The target is a Radical SAM core domain-containing protein.

Target sequence: MLHKPLYDITPFTALDYPDHLAAIFWFAKCNMRCGYCYNKDIVFGEGEISQEEAIAFLKSRVGLLEGVVLSGGEATLYSDLAGFCKKIKQLGFKIKLDTNGLNPEMIQELVEEKLVDYIALDYKAPKEKYLEITKDKHFDRFSKTLNFLIQKQFPFEVRTTVHSDLLRVEEINRIIRDLVKREYKGTYYLQPFVFTEHTIGKVKAEKKPFDTSQLWDELNVVWRK

Starting binder sequence: MTLKDFNETAGRRMAKMREIRKKIEKYKNTSPELYEKYKQKHRESLREAQDYQREYEREQRAQ

Backbone model:
Amino acid sequence: MLHKPLYDITPFTALDYPDHLAAIFWFAKCNMRCGYCYNKDIVFGEGEISQEEAIAFLKSRVGLLEGVVLSGGEATLYSDLAGFCKKIKQLGFKIKLDTNGLNPEMIQELVEEKLVDYIALDYKAPKEKYLEITKDKHFDRFSKTLNFLIQKQFPFEVRTTVHSDLLRVEEINRIIRDLVKREYKGTYYLQPFVFTEHTIGKVKAEKKPFDTSQLWDELNVVWRK
Amino acid sequence: MTLKDFNETAGRRMAKMREIRKKIEKYKNTSPELYEKYKQKHRESLREAQDYQREYEREQRAQ
Repeated sequence: MLHKPLYDITPFTALDYPDHLAAIFWFAKCNMRCGYCYNKDIVFGEGEISQEEAIAFLKSRVGLLEGVVLSGGEATLYSDLAGFCKKIKQLGFKIKLDTNGLNPEMIQELVEEKLVDYIALDYKAPKEKYLEITKDKHFDRFSKTLNFLIQKQFPFEVRTTVHSDLLRVEEINRIIRDLVKREYKGTYYLQPFVFTEHTIGKVKAEKKPFDTSQLWDELNVVWRK
Repeated sequence: MTLKDFNETAGRRMAKMREIRKKIEKYKNTSPELYEKYKQKHRESLREAQDYQREYEREQRAQ
């Protein structure tokens, strides 16, 4: 078990937690290896910051920041995440969790114990392409998380990173259809891939722009820039 | 702009937002008019912080 779960802290963001000034806690390690992941150094790097050091940082920010974003690789790999969240909540911060959804048991605990306030759930690919995109075979665990959040009517969003060479418009429409079938009522965010040399899979710039005109409009779909 | 410039401006924005939140709390149960006024100022200040961060990030991508 890591005694230093965090790779880094971004000390200020106005963008990553809607309607909040926040800090970002970047958890080291992930249970996926998405080729387009920008966070290669975080996924393969070591934790450098302890829970105690992160709490000390937050104490200096009481009254200045409103929230904390748990992001990085995958925060739900940290076995004491619930204990960490409890301490953060005790200082008066709201918590947004970014997650790939592969740990439905941890997510259920966090939600039922009121230890997170908002979730951004990454829907990485439709079921049939999930292994290819994420290098992980557990779509069923992601599916369990998604159903739980919908059934609880928990405040959350679903988002997908789009790269036209990796996911065709038909495949995004399969995600939209799946969300509609599950009765997801929130906004579905599409995030454009931005080329960098530092992705896990060394993914190249898109050869063709993604054609948004063919997206189904049965959900509120928003292109996030 | 530099990361240092961004961080210094962020510090000033956090301090401004703290003062606005103090006013919100002061008037929450005593003046509905002033409570709504400072809630609106909070929204405006957050929007300004968001716009500034978007500009910073756009500038970093263009380099």

All structures and binding effects described here are inferred by computation, not observed in experiments.

## Variant 1: A15L

Ala15, in the binder's first helix, only grazes the target's Leu64. Would A15L help or hurt the interaction with the target?

Prediction: Help. The variant becomes the best design so far.

The new leucine also just grazes Leu64, so the contacts do not explain the gain.

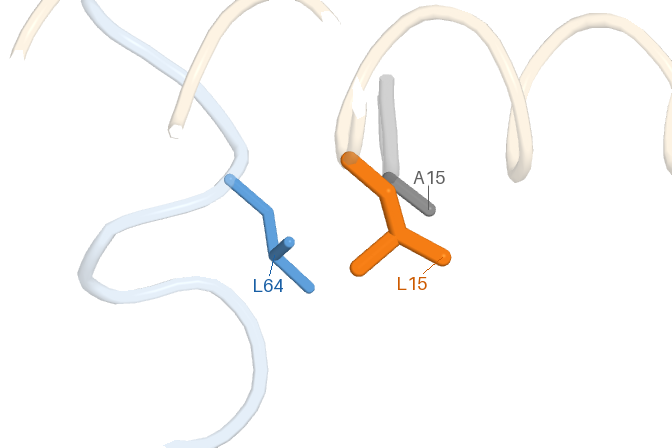
A15L beside the target's Leu64, with the old side chain in gray, the new one in orange and the target in blue. Here and below, any dashes link polar atoms that lie close in one sampled model; the text counts only contacts that most of the models share.

## Variant 2: L46E

Leu46, in the binder's second helix, rests against the target's Asp19, His20 and Leu21. What is the call on L46E: keep, cut or indifferent?

Prediction: Cut; binding worsens sharply.

The model no longer places the binder with confidence, so no new contacts can be read. A negative charge next to Asp19 and the nonpolar Leu21 is probably a poor fit.

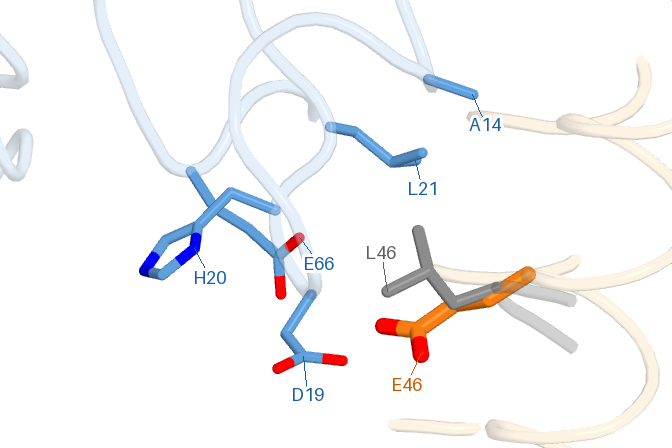
L46E with the target's Ala14, Asp19, His20, Leu21 and Glu66.

## Variant 3: Q50W

The binder's Gln50, in the second helix, hydrogen-bonds to the backbone of the target's Ala14 and lies against both that residue and the target's Leu15. What is the expected effect of Q50W on binding?

Prediction: It is expected to diminish binding.

Tryptophan keeps only the contact with the target's Leu15. Its large ring apparently cannot make up for the hydrogen bond that glutamine's amide supplies.

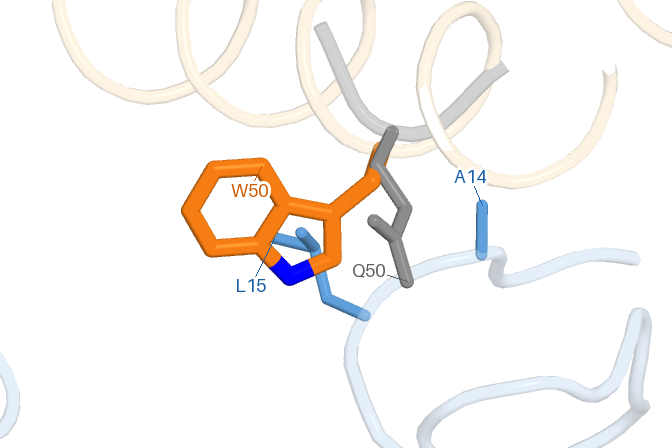
Q50W with the target's Ala14 and Leu15.

## Variant 4: L46Y

The binder's Leu46 still sits on the target's Asp19, His20 and Leu21. Would L46Y tighten or loosen the modelled grip?

Prediction: Neither, likely. Leucine stays.

Tyrosine keeps those contacts, reaches the target's Pro18 and hydrogen-bonds to the backbone at Ala14, Tyr17, Asp19 and His20. The cost of taking these polar groups away from water may cancel the benefit. The site seems to accept uncharged, largely hydrophobic side chains of different sizes.

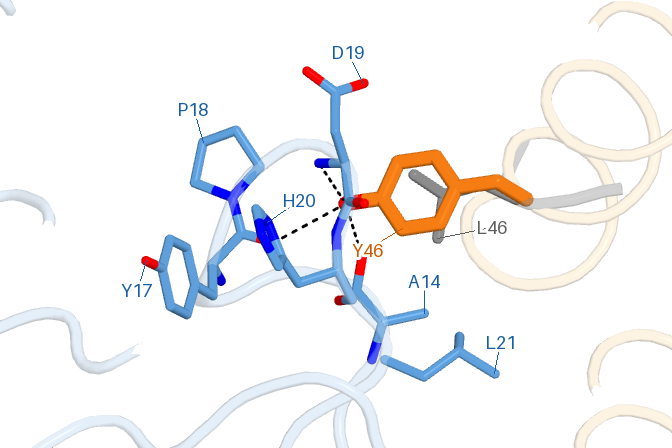
L46Y with the target's Ala14 and the stretch from Tyr17 to Leu21.

## Variant 5: R13A

Arg13, in the binder's first helix, has no lasting contact with the target. Is R13A worth making?

Prediction: Probably, yes. Binding gains, and R13A joins A15L in the best design so far.

Alanine only brushes the target's Leu21, too little to explain the result. Replacing a long, flexible side chain with a small, helix-favoring one may help the binder settle.

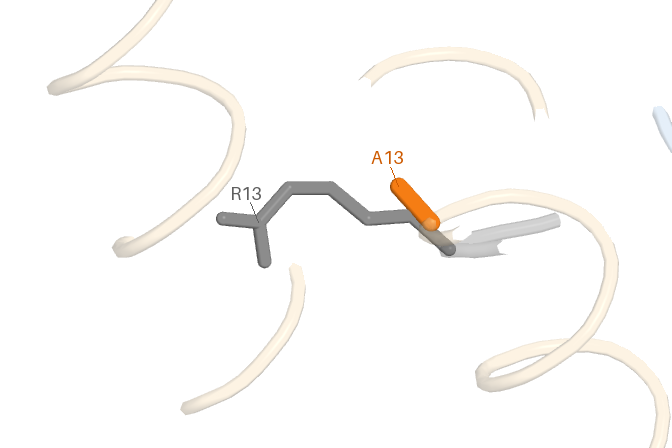
R13A, with no target residue close enough to be drawn.

## Variant 6: M17A

The binder's Met17, one helical turn further on, leans on the target's Leu21. Does predicted binding rise after M17A?

Prediction: Yes, it rises. The best design so far now carries A15L, R13A and M17A.

Alanine makes only faint contact with the target's Leu21 and Glu66, but other binder residues adjust. Met14 now reaches Leu21, Arg43 meets Asp19 and Leu46 rests against His20, while Arg18 eases off Leu64. Removing bulk probably lets the helices seat better on the target's loop.

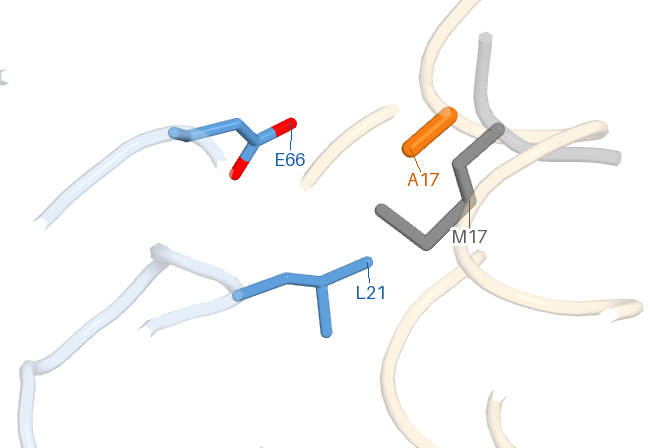
M17A with the target's Leu21 and Glu66.

## Variant 7: R18T

Arg18, in the binder's first helix, now only skims the target's Gly63 and Leu64. Would R18T help or hurt the interaction?

Prediction: Hurt, and badly. Arginine stays.

Threonine gains a hydrogen bond to the backbone of Gly63, so the contacts do not account for the drop. One possibility is that its branched side chain, which suits helices poorly, unsettles this part of the binder.

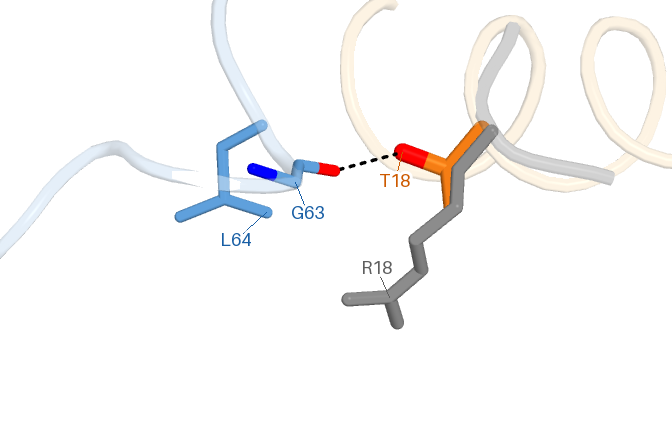
R18T with the target's Gly63 and Leu64.

## Variant 8: H42R

His42, in the binder's second helix, hydrogen-bonds to the target's Glu66. Is H42R one to keep, cut or regard with indifference?

Prediction: Cut; binding worsens.

Arginine forms a salt bridge with Glu66 and a hydrogen bond to the backbone of the target's Asp19, and the binder's Arg18 returns to Leu64. However, the contacts gained with M17A are lost: binder Met14 with Leu21, Arg43 with Asp19 and Leu46 with His20. The longer side chain may disturb that seating.

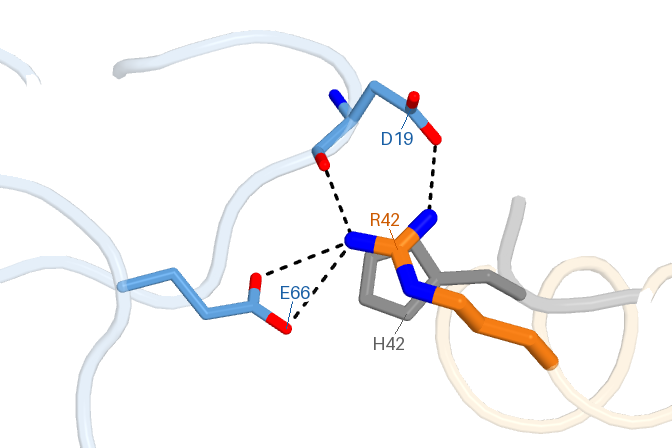
H42R with the target's Asp19 and Glu66.

## Variant 9: R43W

Next along the second helix, the binder's Arg43 lies against the target's Asp19. What should R43W do to binding?

Prediction: It is expected to weaken it.

Tryptophan hardly reaches Asp19. Further away, the binder's Ala49 loses contact with the target's Phe12, and an unfavorable approach of binder Glu57 to target Asp16 disappears. A bulky aromatic ring is probably a poor partner for the aspartate and may shift the helix.

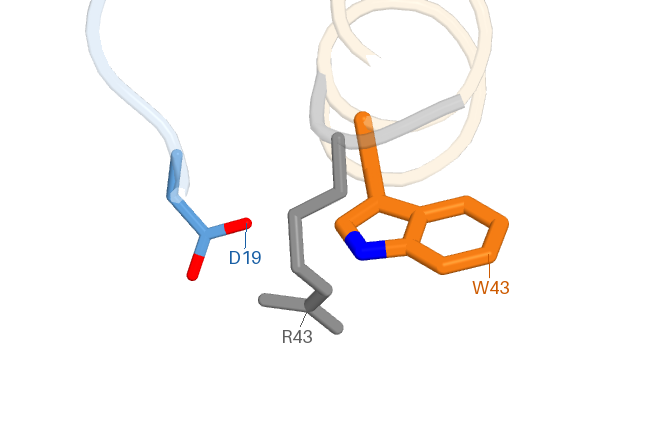
R43W with the target's Asp19.

## Variant 10: R54E

Arg54, in the binder's second helix, rests on the target's Leu15. Would R54E tighten or loosen the modelled grip?

Prediction: Loosen it.

Glutamate still touches that leucine, and the binder's Arg18 regains Leu64. But binder Arg43 leaves Asp19 and Ala49 leaves Phe12, while Glu57 moves away from Asp16. Arginine's length, or its positive charge near an acidic loop, may help hold the helix in place.

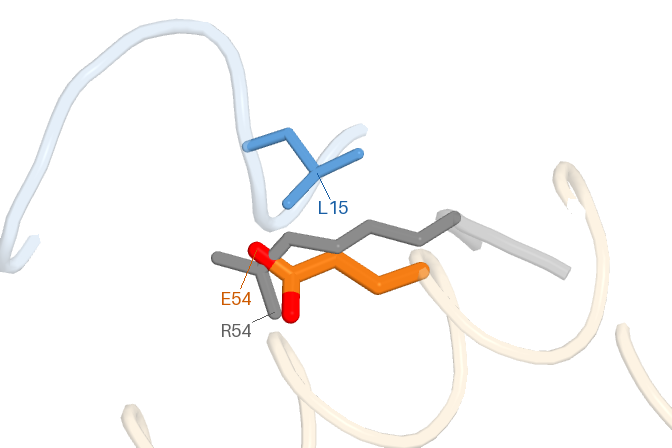
R54E with the target's Leu15.

## Variant 11: R54Q

The binder's Arg54, lying on the target's Leu15, is this time replaced by a neutral residue. Is R54Q worth making?

Prediction: Probably not; binding falls.

Glutamine keeps the leucine contact, yet the binder's Arg43, Ala49 and Glu57 leave their partners just as with glutamate. Since a neutral replacement also fares worse, the likely cause is the loss of arginine, more than any added negative charge.

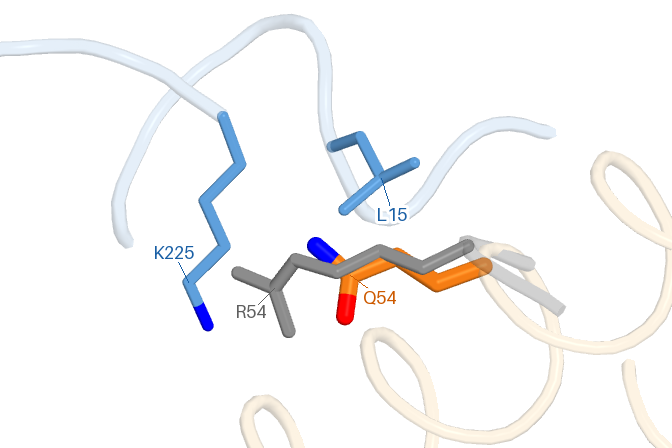
R54Q with the target's Leu15 and Lys225.

## Variant 12: R21K

Arg21, in the binder's first helix, lies against the target's Glu66, forms a salt bridge with it and hydrogen-bonds to the backbone of Gly63. Does predicted binding rise after R21K?

Prediction: No, it falls steeply.

Lysine keeps the packing and the salt bridge but misses Gly63. The binder's Arg18 regains Leu64, while Met14, Arg43 and Leu46 lose the contacts gained with M17A. Charge alone seems insufficient: arginine's broad guanidinium group can engage the carboxylate and the backbone at once.

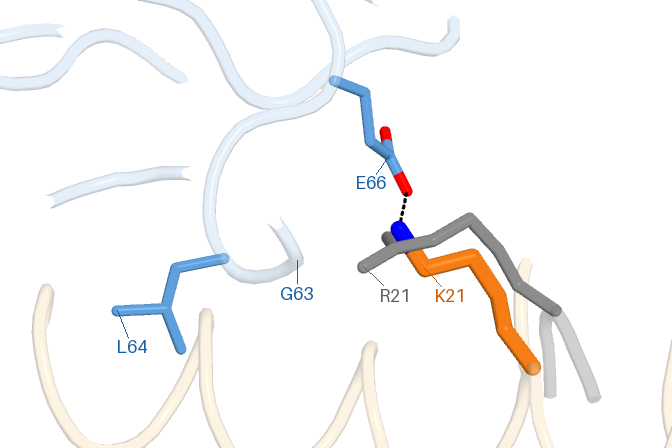
R21K with the target's Gly63, Leu64 and Glu66.

## Variant 13: H42K

The binder's His42 retains its hydrogen bond to the target's Glu66. Would H42K help or hurt the interaction?

Prediction: Hurt.

Lysine makes a salt bridge with Glu66, but the binder's Met14, Arg43 and Leu46 give up the same contacts as with H42R. Both results suggest that compact histidine fits here better than a long, positively charged side chain.

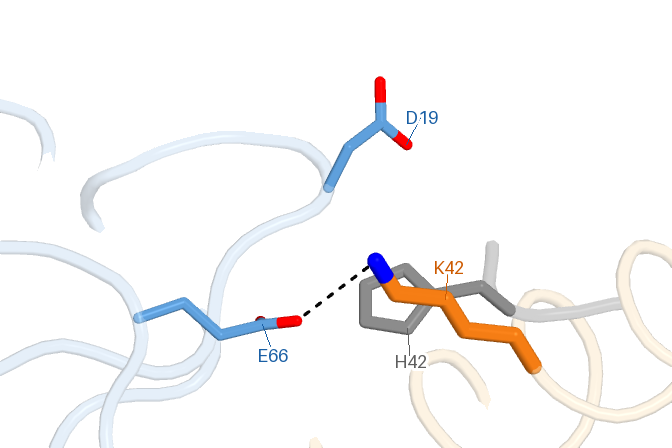
H42K with the target's Asp19 and Glu66.

## Variant 14: R43S

The binder's Arg43 sits against the target's Asp19. What is the call on R43S: keep, cut or indifferent?

Prediction: Indifferent; binding is about flat, and arginine is retained.

Serine hydrogen-bonds to Asp19, and the binder's Glu57 is no longer close to Asp16. Taken with R43W, this suggests that the position suits a polar partner for the aspartate, without needing a positive charge.

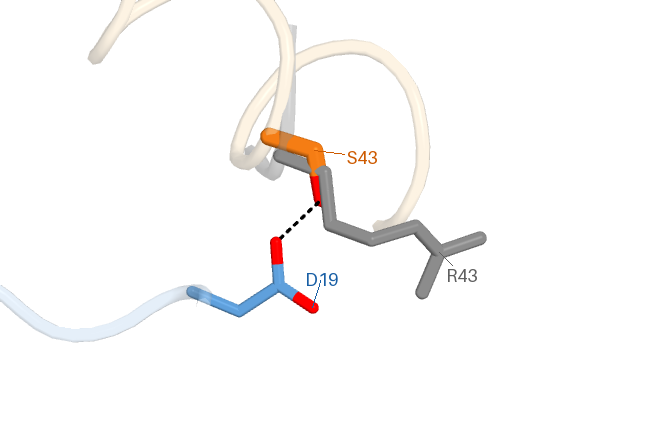
R43S with the target's Asp19.

## Variant 15: R21L

The binder's Arg21 links the target's Glu66 side chain and Gly63 backbone. What effect on binding is expected from R21L?

Prediction: It is expected to diminish binding greatly.

Leucine still touches Glu66 but can form neither the salt bridge nor the hydrogen bond. Lysine and leucine both lose the Gly63 bond, which points to that link as an important part of arginine's role.

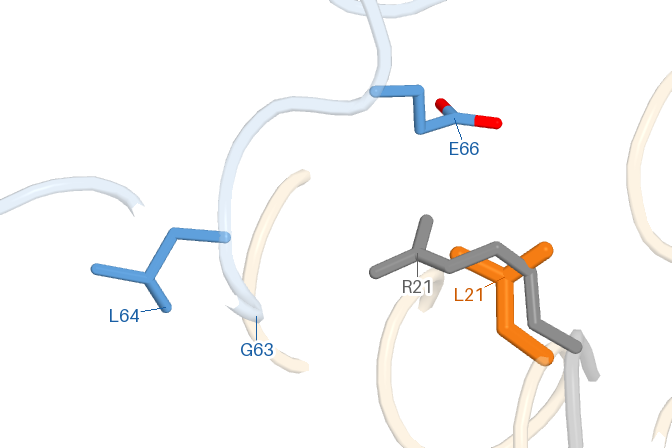
R21L with the target's Gly63, Leu64 and Glu66.

## Variant 16: E57Q

Glu57, late in the binder's second helix, sits near the target's Asp16, and both are negatively charged. Would E57Q tighten or loosen the modelled grip?

Prediction: Neither, really. The substitution is not carried forward.

Glutamine removes the like-charge pairing and lightly touches the target's Leu15. The repulsion is probably mild, perhaps because water screens it.

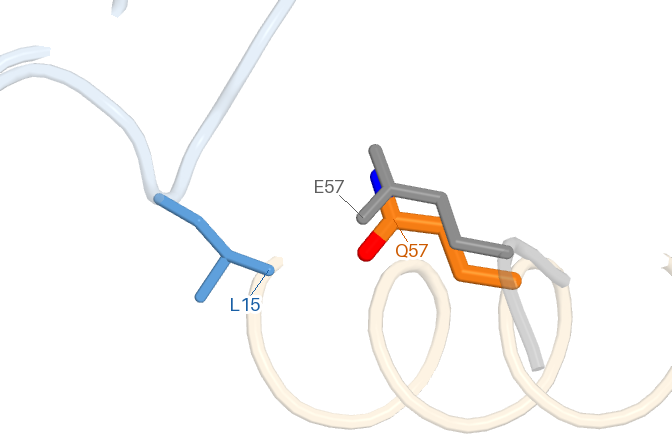
E57Q with the target's Leu15.

## The resulting design

The best design overall carries R13A, A15L and M17A, all in the first helix. It is predicted to bind far better than the starting design, and its interface is modelled with confidence.

Final binder sequence: MTLKDFNETAGRAMLKAREIRKKIEKYKNTSPELYEKYKQKHRESLREAQDYQREYEREQRAQ

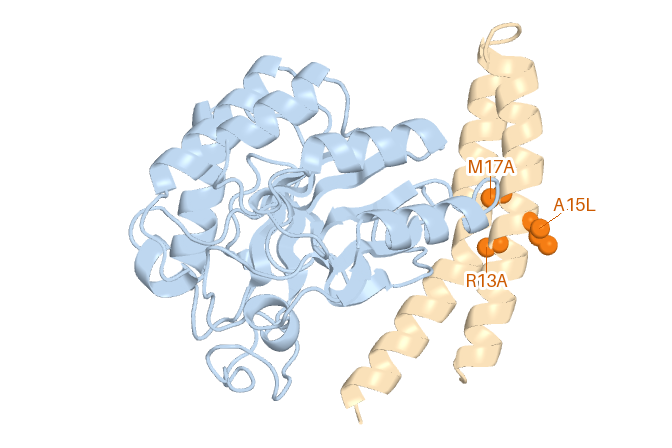
The final complex, with the target in pale blue, the binder in pale orange and the side chains that differ from the start as orange spheres.

## What this target wants from a binder

The predictions favor hydrophobic cover for the target's loops, held in place by specific polar contacts. The binder's Phe6, Ala10, Met14 and Ala49 surround the target's Phe12, and Met14 also reaches Leu21, Leu64 and Leu65. Binder Gln53 hydrogen-bonds to the target's Thr13 and Ala14, and Arg61 touches Val194. None of these binder positions is varied here, so their importance is inferred from structure alone.

Among the tested binder positions, the strongest predicted preferences are arginine at 21, joining Glu66 to the Gly63 backbone; leucine or tyrosine at 46, over Asp19 to Leu21; and arginine over threonine at 18, despite its light contact. The models also favor histidine at 42 facing Glu66, a polar residue at 43 beside Asp19, and Gln50 and Arg54 against the target's Ala14–Leu15 stretch. On the first helix, they prefer small alanines at 13 and 17 and leucine at 15.

The predictions argue against a negative charge at binder position 46, tryptophan at 43 or 50, long basic side chains at 42, and giving up arginine at 18, 21 or 54. An extra salt bridge or hydrogen bond does not guarantee better predicted binding, especially when neighboring contacts are lost.